An antibody Fv on the surface of an actinomycete inorganic pyrophosphatase: reading the interface change by change

The patch of inorganic pyrophosphatase (from Actinomycetes) that this antibody covers is mostly loop, edged by a short stretch of helix and two strands. It is rich in acids, with a few isoleucines, a phenylalanine and several glycines among them, and two arginines at one side. So it offers a binder negative charge, small greasy spots and a little positive charge. Everything here, structures and outcomes alike, is a computed prediction; nothing has been measured.

Target sequence: MWEQANSLVGDAEIVIDRPAGTPHPKVSSFIYRLDYGFLSGTQGGDGEGIDVWVGSSPARTVSAVACTVDLLKRNAEVKFLWRCSSDEIALVEGFYAPQPQAPVVIHRPK
Starting antibody, heavy and light variable domains: VH: EVQLQQSGADLVKPGASVKLSCTASGFSINTYPVHWVKQRPEQGLEWIGRIYARLDDIKYDPKFQGKATITTDTSSNTAYLQLSSLTSEDTAVYYCASLQYTRRGLRAYWGQGTSVTVSS VL: DIQMTQSPASLSASVGETVTITCRASGNIYGELAWYQQKQGKSPQLLVYSASNLADGVPSRFSGSGSGTQYSLKINSLQPEDFGSYYCQHLFRFPFTFGGGTKLEIK

Co-folded model of the target and the binder:
Amino acid sequence: MWEQANSLVGDAEIVIDRPAGTPHPKVSSFIYRLDYGFLSGTQGGDGEGIDVWVGSSPARTVSAVACTVDLLKRNAEVKFLWRCSSDEIALVEGFYAPQPQAPVVIHRPK
Amino acid sequence: EVQLQQSGADLVKPGASVKLSCTASGFSINTYPVHWVKQRPEQGLEWIGRIYARLDDIKYDPKFQGKATITTDTSSNTAYLQLSSLTSEDTAVYYCASLQYTRRGLRAYWGQGTSVTVSS
Amino acid sequence: DIQMTQSPASLSASVGETVTITCRASGNIYGELAWYQQKQGKSPQLLVYSASNLADGVPSRFSGSGSGTQYSLKINSLQPEDFGSYYCQHLFRFPFTFGGGTKLEIK
Repeated sequence: MWEQANSLVGDAEIVIDRPAGTPHPKVSSFIYRLDYGFLSGTQGGDGEGIDVWVGSSPARTVSAVACTVDLLKRNAEVKFLWRCSSDEIALVEGFYAPQPQAPVVIHRPK
Repeated sequence: EVQLQQSGADLVKPGASVKLSCTASGFSINTYPVHWVKQRPEQGLEWIGRIYARLDDIKYDPKFQGKATITTDTSSNTAYLQLSSLTSEDTAVYYCASLQYTRRGLRAYWGQGTSVTVSS
Repeated sequence: DIQMTQSPASLSASVGETVTITCRASGNIYGELAWYQQKQGKSPQLLVYSASNLADGVPSRFSGSGSGTQYSLKINSLQPEDFGSYYCQHLFRFPFTFGGGTKLEIK
């Protein structure tokens, strides 16, 4: 699973549409602390590109996955955490913590 | 207005190296990736590679590994293509391009091209 | 890596005719295909993205279609400004390879 995730993200064009420091478009108090966007040429659970968080680690790997259920959209998604250090994974967890559908974050095994 | 301005034509000897420039205006090369494309006389387009400076990510077509080196200087908003160990096969027009995705579409901007001639 | 096979390599047609250019991908590209027009001595210009979406400012006589491995660009009622070269490019996964091109010439 993790090798396939690394290949999927590594082979896709990453499109950043929510740069770090910008607010969530519907809830302005939720600030993106890392770059967030999607993988062009992929299909997520809603048929659109798979969402990705991008960190600054030199290791070009999927560090974790966030599994979300969105009751308003009535969908479930897997979001990749690409190049995220432990501190950056914690920032992503903090982004979701005040939200009603906080994800389960699964860390890449050592 | 988005523009990509490329360096002027170059006449070079076999075995030399050349460094081509592509300066963006109207957008930051840190925000959107820059692609390089080769076109030999009477031949089609070949994708060389692309650099996405914000993500510190460079991709090459395997055919150009070792031939081409793509870099950026974000402070001058300029991307570079360096070609090494030039041969007659490197005689071509070289384009830079920015493919700018959104969730709703794609816009493409191309430089005017730089002619490189390798002659003995 | 995905290779694009474009046909025909050259095509002669008269103003007012309708022509179709095809691209075949060596693997499924899921509609991630762009078409470009290149006029003599000029840079390429985007015509179509995502197989069927016209880029801004492109006349409606151009249309793209296809899915899977097979894609087409159709030009209805050719105009004098439509003569030149046409290229497909997949944008599915790196490397983003081009088709070999089609030179469209006036008959």

H: is the antibody heavy chain, L: the light chain, and antibody numbering simply counts along each chain. In the starting model, CDR-H2 does much of the work: H:R50 pairs with target E13, H:R54 with D35 and H:D56 with R60, while H:L55 sits against I14 and I16. In CDR-H3, H:Y101 covers E13, V15 and S40, and H:R103 pairs with D17 and D51. The light chain adds L:R93 and L:F94 around D11, plus L:E32 and L:F92 against G41. This is the first baseline, and each mutant is compared with the best design so far.

1. H:P33Y + H:Y52W vs. the baseline (predicted binding): large advantage to the baseline, which stays. H:P33, in CDR-H1, only grazes target E13, and H:Y52, in CDR-H2, lightly touches E13, I14 and I16. With both changes the model no longer settles on a reliable arrangement, so there are no new contacts to read. Both new side chains are bulkier, and crowding is a reasonable inference, but the pair can't be split into separate effects.

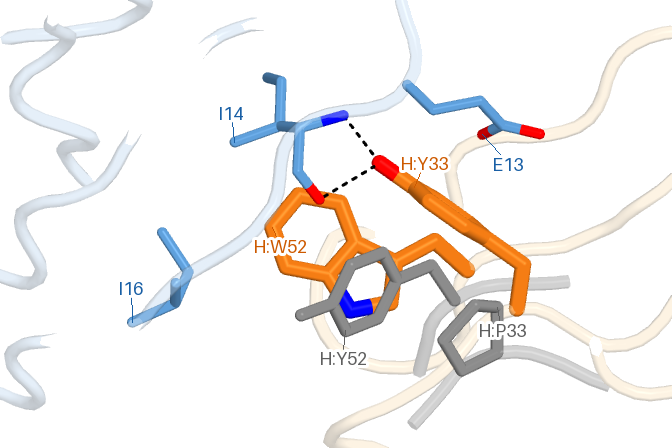
H:P33Y and H:Y52W near target E13, I14 and I16, with the old side chains in gray, the new ones in orange and the target in blue. The close-ups each come from a single predicted structure, whose polar contacts are dashed; some don't hold up in repeat predictions, and the text doesn't count them.

2. Predicted affinity after H:D57G stands far below that of the baseline, which is kept. H:D57 is in CDR-H2 and makes only light contact with target R60. The mutant's placement on the target is too uncertain to say what glycine does there. The likely reason is charge: aspartate puts a negative group near a positive arginine, and glycine has no side chain to replace it.

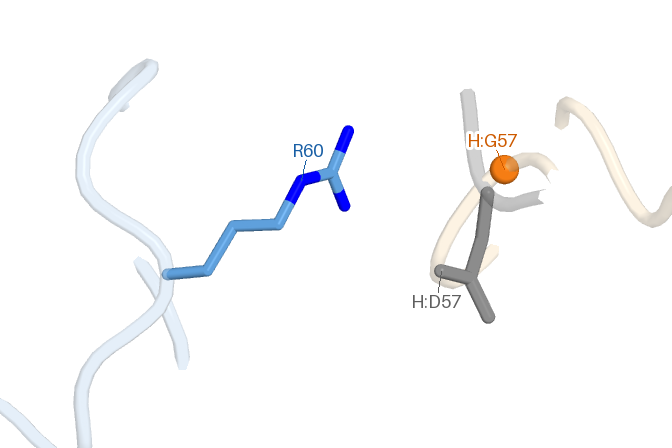
H:D57G near target R60, with the mutant laid onto the earlier design's pose.

3. Curator note: with H:L55F in place, the binder plausibly binds the target much worse, by prediction, and the baseline is unchanged. H:L55, in CDR-H2, rests on target I14 and I16, and its backbone hydrogen-bonds to R83. For phenylalanine the model gives no dependable pose, so the fate of those contacts is unknown. Both residues are greasy, so lost hydrophobicity is a poor explanation; the larger aromatic ring may simply not fit.

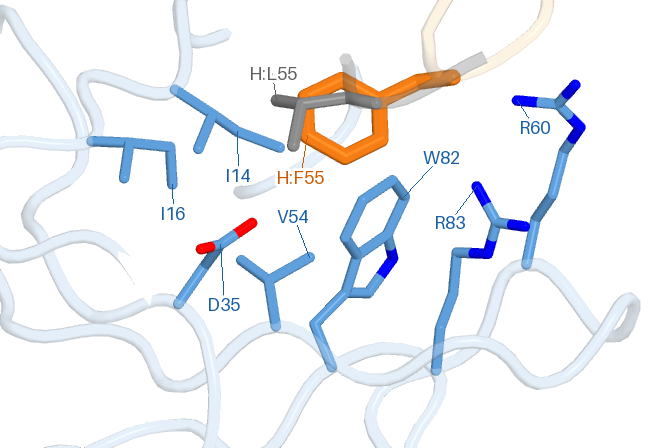
H:L55F with target I14, I16, D35, V54, R60, W82 and R83.

4. The short version for L:R93G: likely worse binding, by prediction, and a plain step down rather than a collapse. The baseline stays. L:R93, in CDR-L3, lies against target D11, and glycine leaves only a trace of that contact. Other contacts shift too: H:D56 loses its salt bridge with R60, H:K59 its hydrogen bond to the backbone of G10, and L:F92 its contact with G41, while H:Y52 gains a hydrogen bond to the backbone of I14. The simplest inference is that an acidic spot misses a positive side chain.

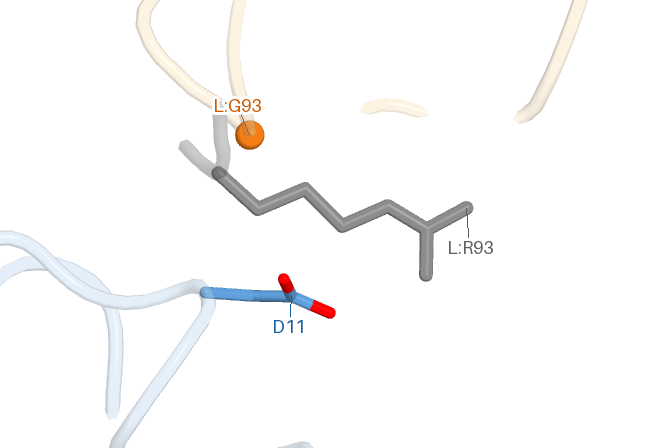
L:R93G near target D11.

5. Probably, H:Y52F + L:R93K leaves the binder binding the target more tightly; the predicted gain is plain, and both changes carry forward into a new baseline. H:F52, in CDR-H2, now sits firmly on target I16, where tyrosine made only light contact with E13, I14 and I16. L:K93, in CDR-L3, keeps the contact with D11. Phenylalanine is less polar than tyrosine, which suits an isoleucine, and lysine preserves the positive charge near an aspartate. The two arrive together, so neither can claim the gain.

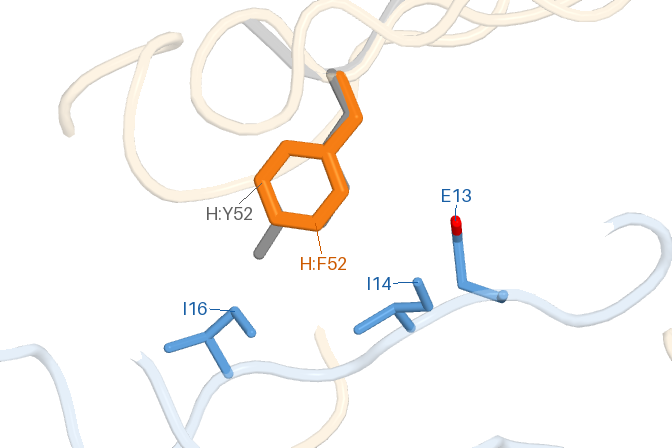
H:Y52F with target E13, I14 and I16.

6. H:Y101F vs. the baseline (predicted binding): large advantage to the mutant, which becomes the new baseline. The residue is in CDR-H3, and before and after the change it covers the same three target residues, E13, V15 and S40. The contacts therefore don't explain the size of the gain. What changes chemically is the loss of one hydroxyl, so a tentative inference is that this polar group is a burden in a spot where the ring does the useful work.

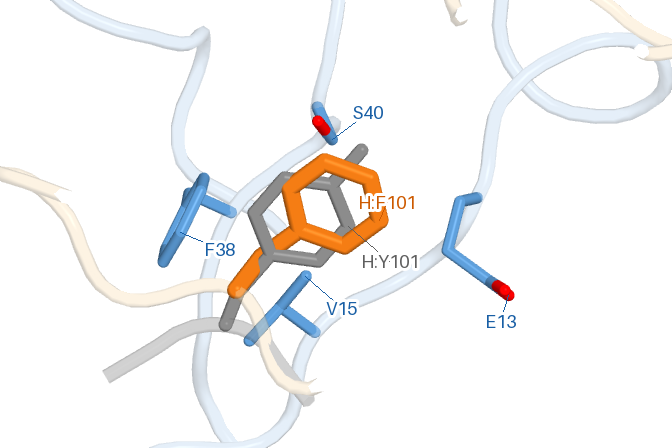
H:Y101F with target E13, V15, F38 and S40.

7. Predicted affinity after H:F52V stands far below that of the baseline, which stays as it is. In CDR-H2, H:F52 covers target I16; valine gives that up and only brushes E13. The salt bridge between H:D57 and target R60, present in the current baseline, also disappears. Valine is greasy but much smaller, so the likely problem is lost reach and surface rather than polarity.

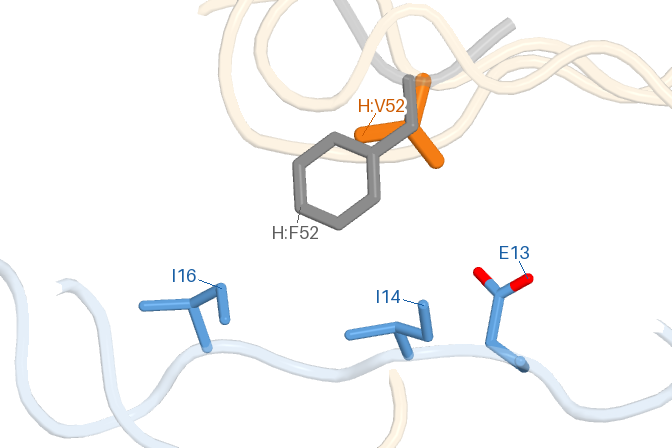
H:F52V with target E13, I14 and I16.

8. Curator note: with H:F101W in place, the binder plausibly binds the target much worse, by prediction, so phenylalanine stays in the baseline. In CDR-H3, H:F101 covers target E13, V15 and S40, but tryptophan keeps only V15. The disturbance spreads: H:F52 comes away from I16, and H:R103 loses both F38 and its salt bridge with D51 and ends up near R18, a like charge. H:L55 does pick up V54. The inference is size: the larger ring seems to push neighboring contacts out of place.

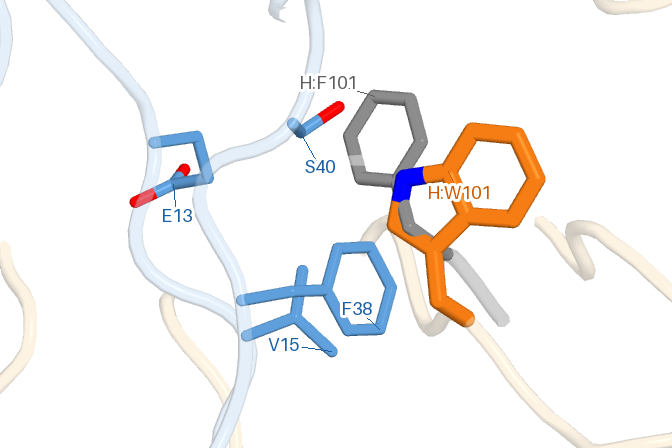
H:F101W with target E13, V15, F38 and S40.

9. The short version for H:R103N: likely much worse binding, by prediction, and the baseline keeps its arginine. H:R103, in CDR-H3, makes salt bridges with target D17 and D51 and also lies against F38. The asparagine mutant has no trustworthy pose, so its own contacts can't be listed. Charge is the likely reason, since asparagine is neutral and shorter and can't form a salt bridge with either aspartate.

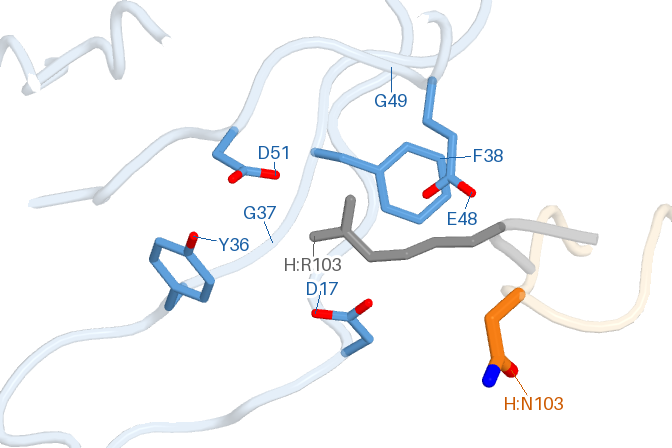
H:R103N near target D17, Y36, G37, F38, E48, G49 and D51, with the mutant laid onto the earlier design's pose.

10. Probably, H:R50F leaves the binder binding the target far less tightly, as a prediction, and the change is dropped. H:R50 is in CDR-H2 and forms a salt bridge with target E13. Once phenylalanine replaces it, the modelled complex is too uncertain to interpret. The inference is again charge: a greasy ring offers nothing to pair with a glutamate, whatever else it might touch.

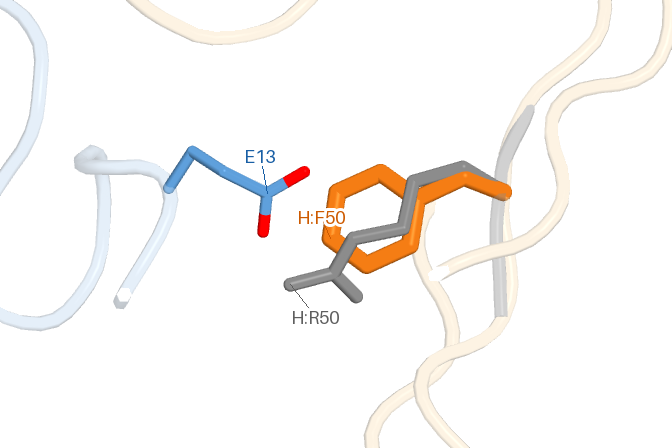
H:R50F near target E13, with the mutant laid onto the earlier design's pose.

11. H:L55W vs. the baseline (predicted binding): large advantage to the baseline, which keeps leucine. In the current baseline, this CDR-H2 residue sits on target I14 and its backbone hydrogen-bonds to R83. With tryptophan, the model can't place the complex reliably. Like phenylalanine at the same position in mutant 3, tryptophan is a bigger aromatic group than leucine, so limited room remains the plausible reading.

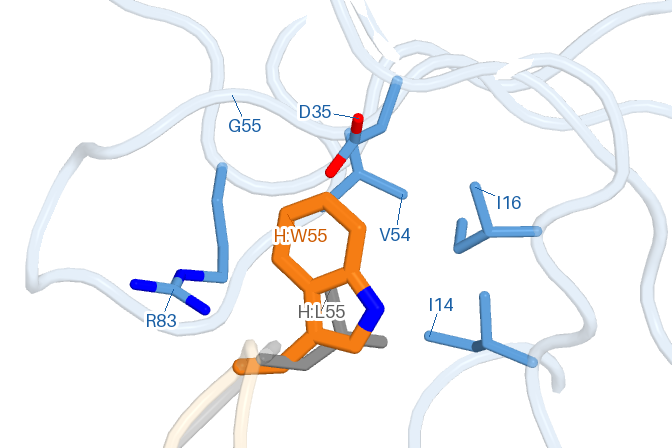
H:L55W near target I14, I16, D35, V54, G55 and R83, with the mutant laid onto the earlier design's pose.

12. Predicted affinity after H:T102S stands about level with that of the baseline, and the change isn't carried forward. H:T102 is in CDR-H3 and only skims target F38; serine does the same. The two side chains differ by one methyl group and both keep a hydroxyl, so a small change at the edge of the contact plausibly has little effect.

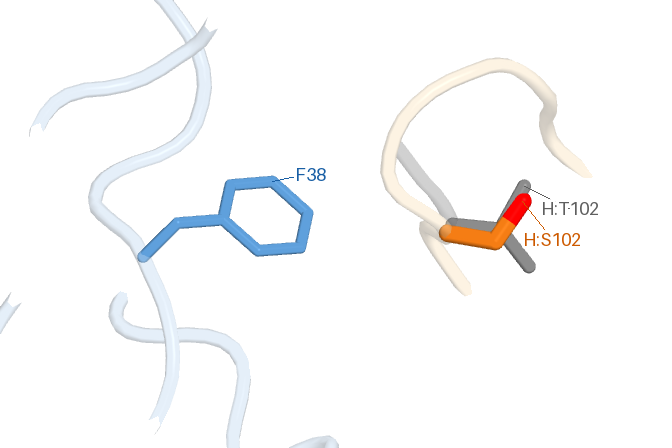
H:T102S near target F38.

13. Curator note: with H:L55F + H:T102G in place, the binder plausibly binds the target much worse, by prediction, and neither change is kept. H:L55 in CDR-H2 holds target I14 and, through its backbone, R83; H:T102 in CDR-H3 just reaches F38. No reliable pose emerges for the pair. H:L55F also fares far worse alone against the earlier baseline, so it may well account for much of this drop, but the share due to glycine at 102 stays unknown.

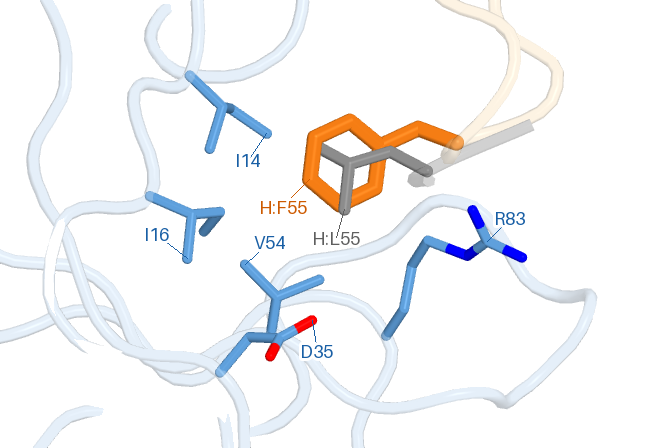
H:L55F with target I14, I16, D35, V54 and R83.

14. The short version for H:P33R + L:F94W: likely much worse binding, by prediction, and the baseline stands. H:P33, in CDR-H1, barely meets target E13. L:F94, in CDR-L3, is more involved, lying against D11, A12 and E13 and sharing a backbone-to-backbone hydrogen bond with D11. The mutant's pose is unreliable. An arginine near a glutamate sounds attractive on charge alone, but both new side chains are larger, and crowding at either site could be to blame.

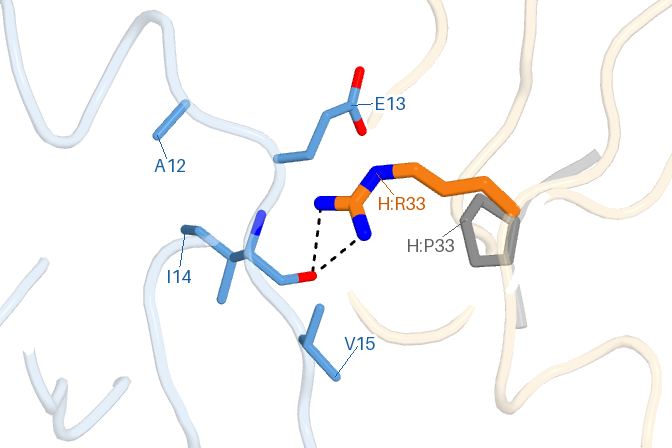
H:P33R with target A12, E13, I14 and V15.

15. Probably, L:E32N leaves the binder binding the target more tightly; the predicted gain is plain, and the mutant becomes the new baseline. In CDR-L1, L:E32 lies against target G41, and asparagine touches it less. Elsewhere, H:K59 gains a hydrogen bond to the backbone of G10. Less direct contact with a better result suggests that the glutamate's charge is the issue: a negative side chain is a doubtful match for a surface this acidic, and asparagine is neutral.

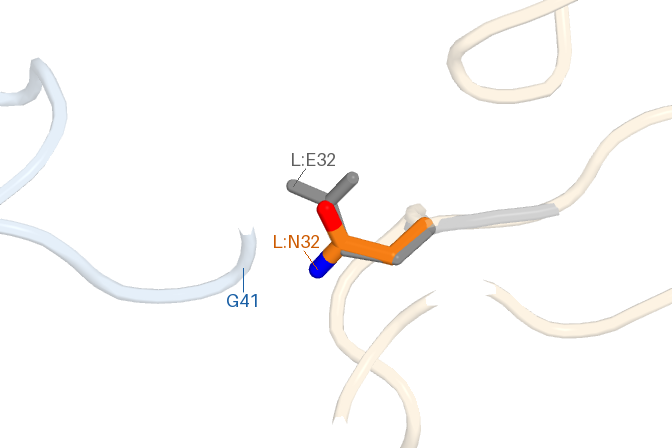
L:E32N near target G41.

16. H:D56Q vs. the baseline (predicted binding): about a tie, so the baseline keeps aspartate. H:D56, in CDR-H2, meets target R60 twice, through a backbone hydrogen bond and a side-chain salt bridge. Glutamine is neutral, so only the backbone bond survives, and H:K59 also loses its bond to the backbone of G10. Those losses would suggest a penalty, yet none is predicted. Perhaps the neighboring H:D57, which still pairs with R60, covers for the missing charge.

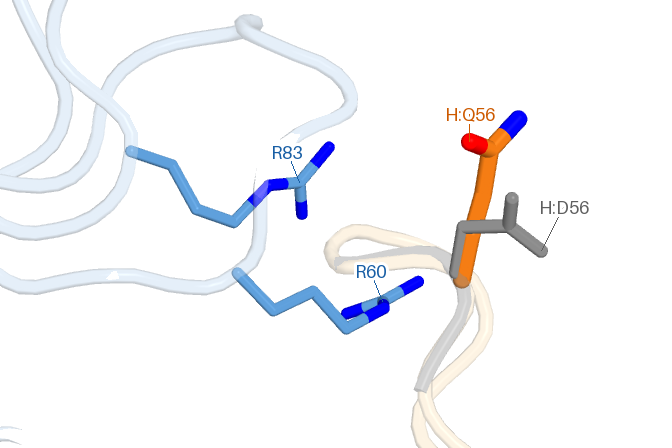
H:D56Q near target R60 and R83.

17. Predicted affinity after H:R54I + H:F101S stands far below that of the baseline, and neither change is adopted. In CDR-H2, H:R54 lies on target D35 and forms a salt bridge with it; isoleucine, having no charge, only grazes it. In CDR-H3, H:F101 covers E13, V15 and S40, while the small, polar serine holds only V15. H:F52 also loses I16. Both sites lose contact, so the drop can't be assigned to one of them.

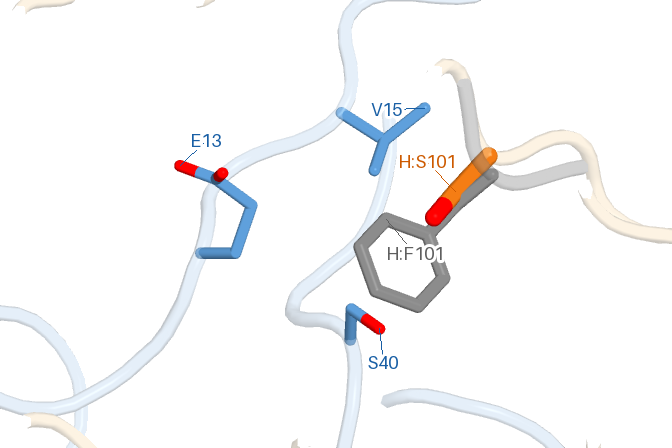
H:F101S with target E13, V15 and S40.

The overall best is therefore mutant 15, which carries H:Y52F, H:Y101F, L:E32N and L:R93K and is predicted to bind far better than the starting antibody.

Final antibody, heavy and light variable domains: VH: EVQLQQSGADLVKPGASVKLSCTASGFSINTYPVHWVKQRPEQGLEWIGRIFARLDDIKYDPKFQGKATITTDTSSNTAYLQLSSLTSEDTAVYYCASLQFTRRGLRAYWGQGTSVTVSS VL: DIQMTQSPASLSASVGETVTITCRASGNIYGNLAWYQQKQGKSPQLLVYSASNLADGVPSRFSGSGSGTQYSLKINSLQPEDFGSYYCQHLFKFPFTFGGGTKLEIK

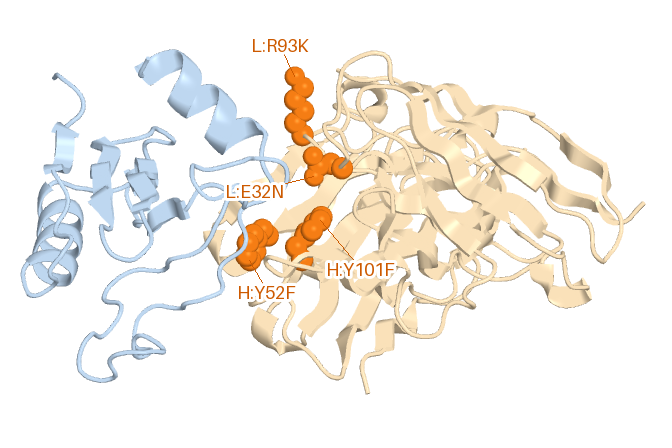
The whole final complex, with the target in pale blue, the binder in pale orange and the side chains that differ from the start as orange spheres.

What does this target want from a binder? The predictions favor positive side chains facing its acids. H:R50 opposite E13 and H:R103 opposite D17 and D51 each fare far worse when replaced by an uncharged residue. H:R54 opposite D35 looks similar, though it was only changed alongside H:F101. At L:93, near D11, glycine is worse, while lysine is compatible with a gain it shares with H:Y52F.

The greasy spots want side chains of the right size. H:101 favors phenylalanine over tyrosine and tryptophan; serine appears only in a losing pair. H:52 favors phenylalanine over valine, with tryptophan untested alone. H:55 favors leucine, and larger aromatics there are best avoided.

Near R60, keep the negative charge at H:57; H:56 tolerates a neutral glutamine. Elsewhere, avoid needless negative charge facing this acidic surface, as L:32 suggests. H:T102S is neutral, while H:P33 and L:F94 were only changed in pairs, so leaving them alone is the cautious choice, not a proven rule.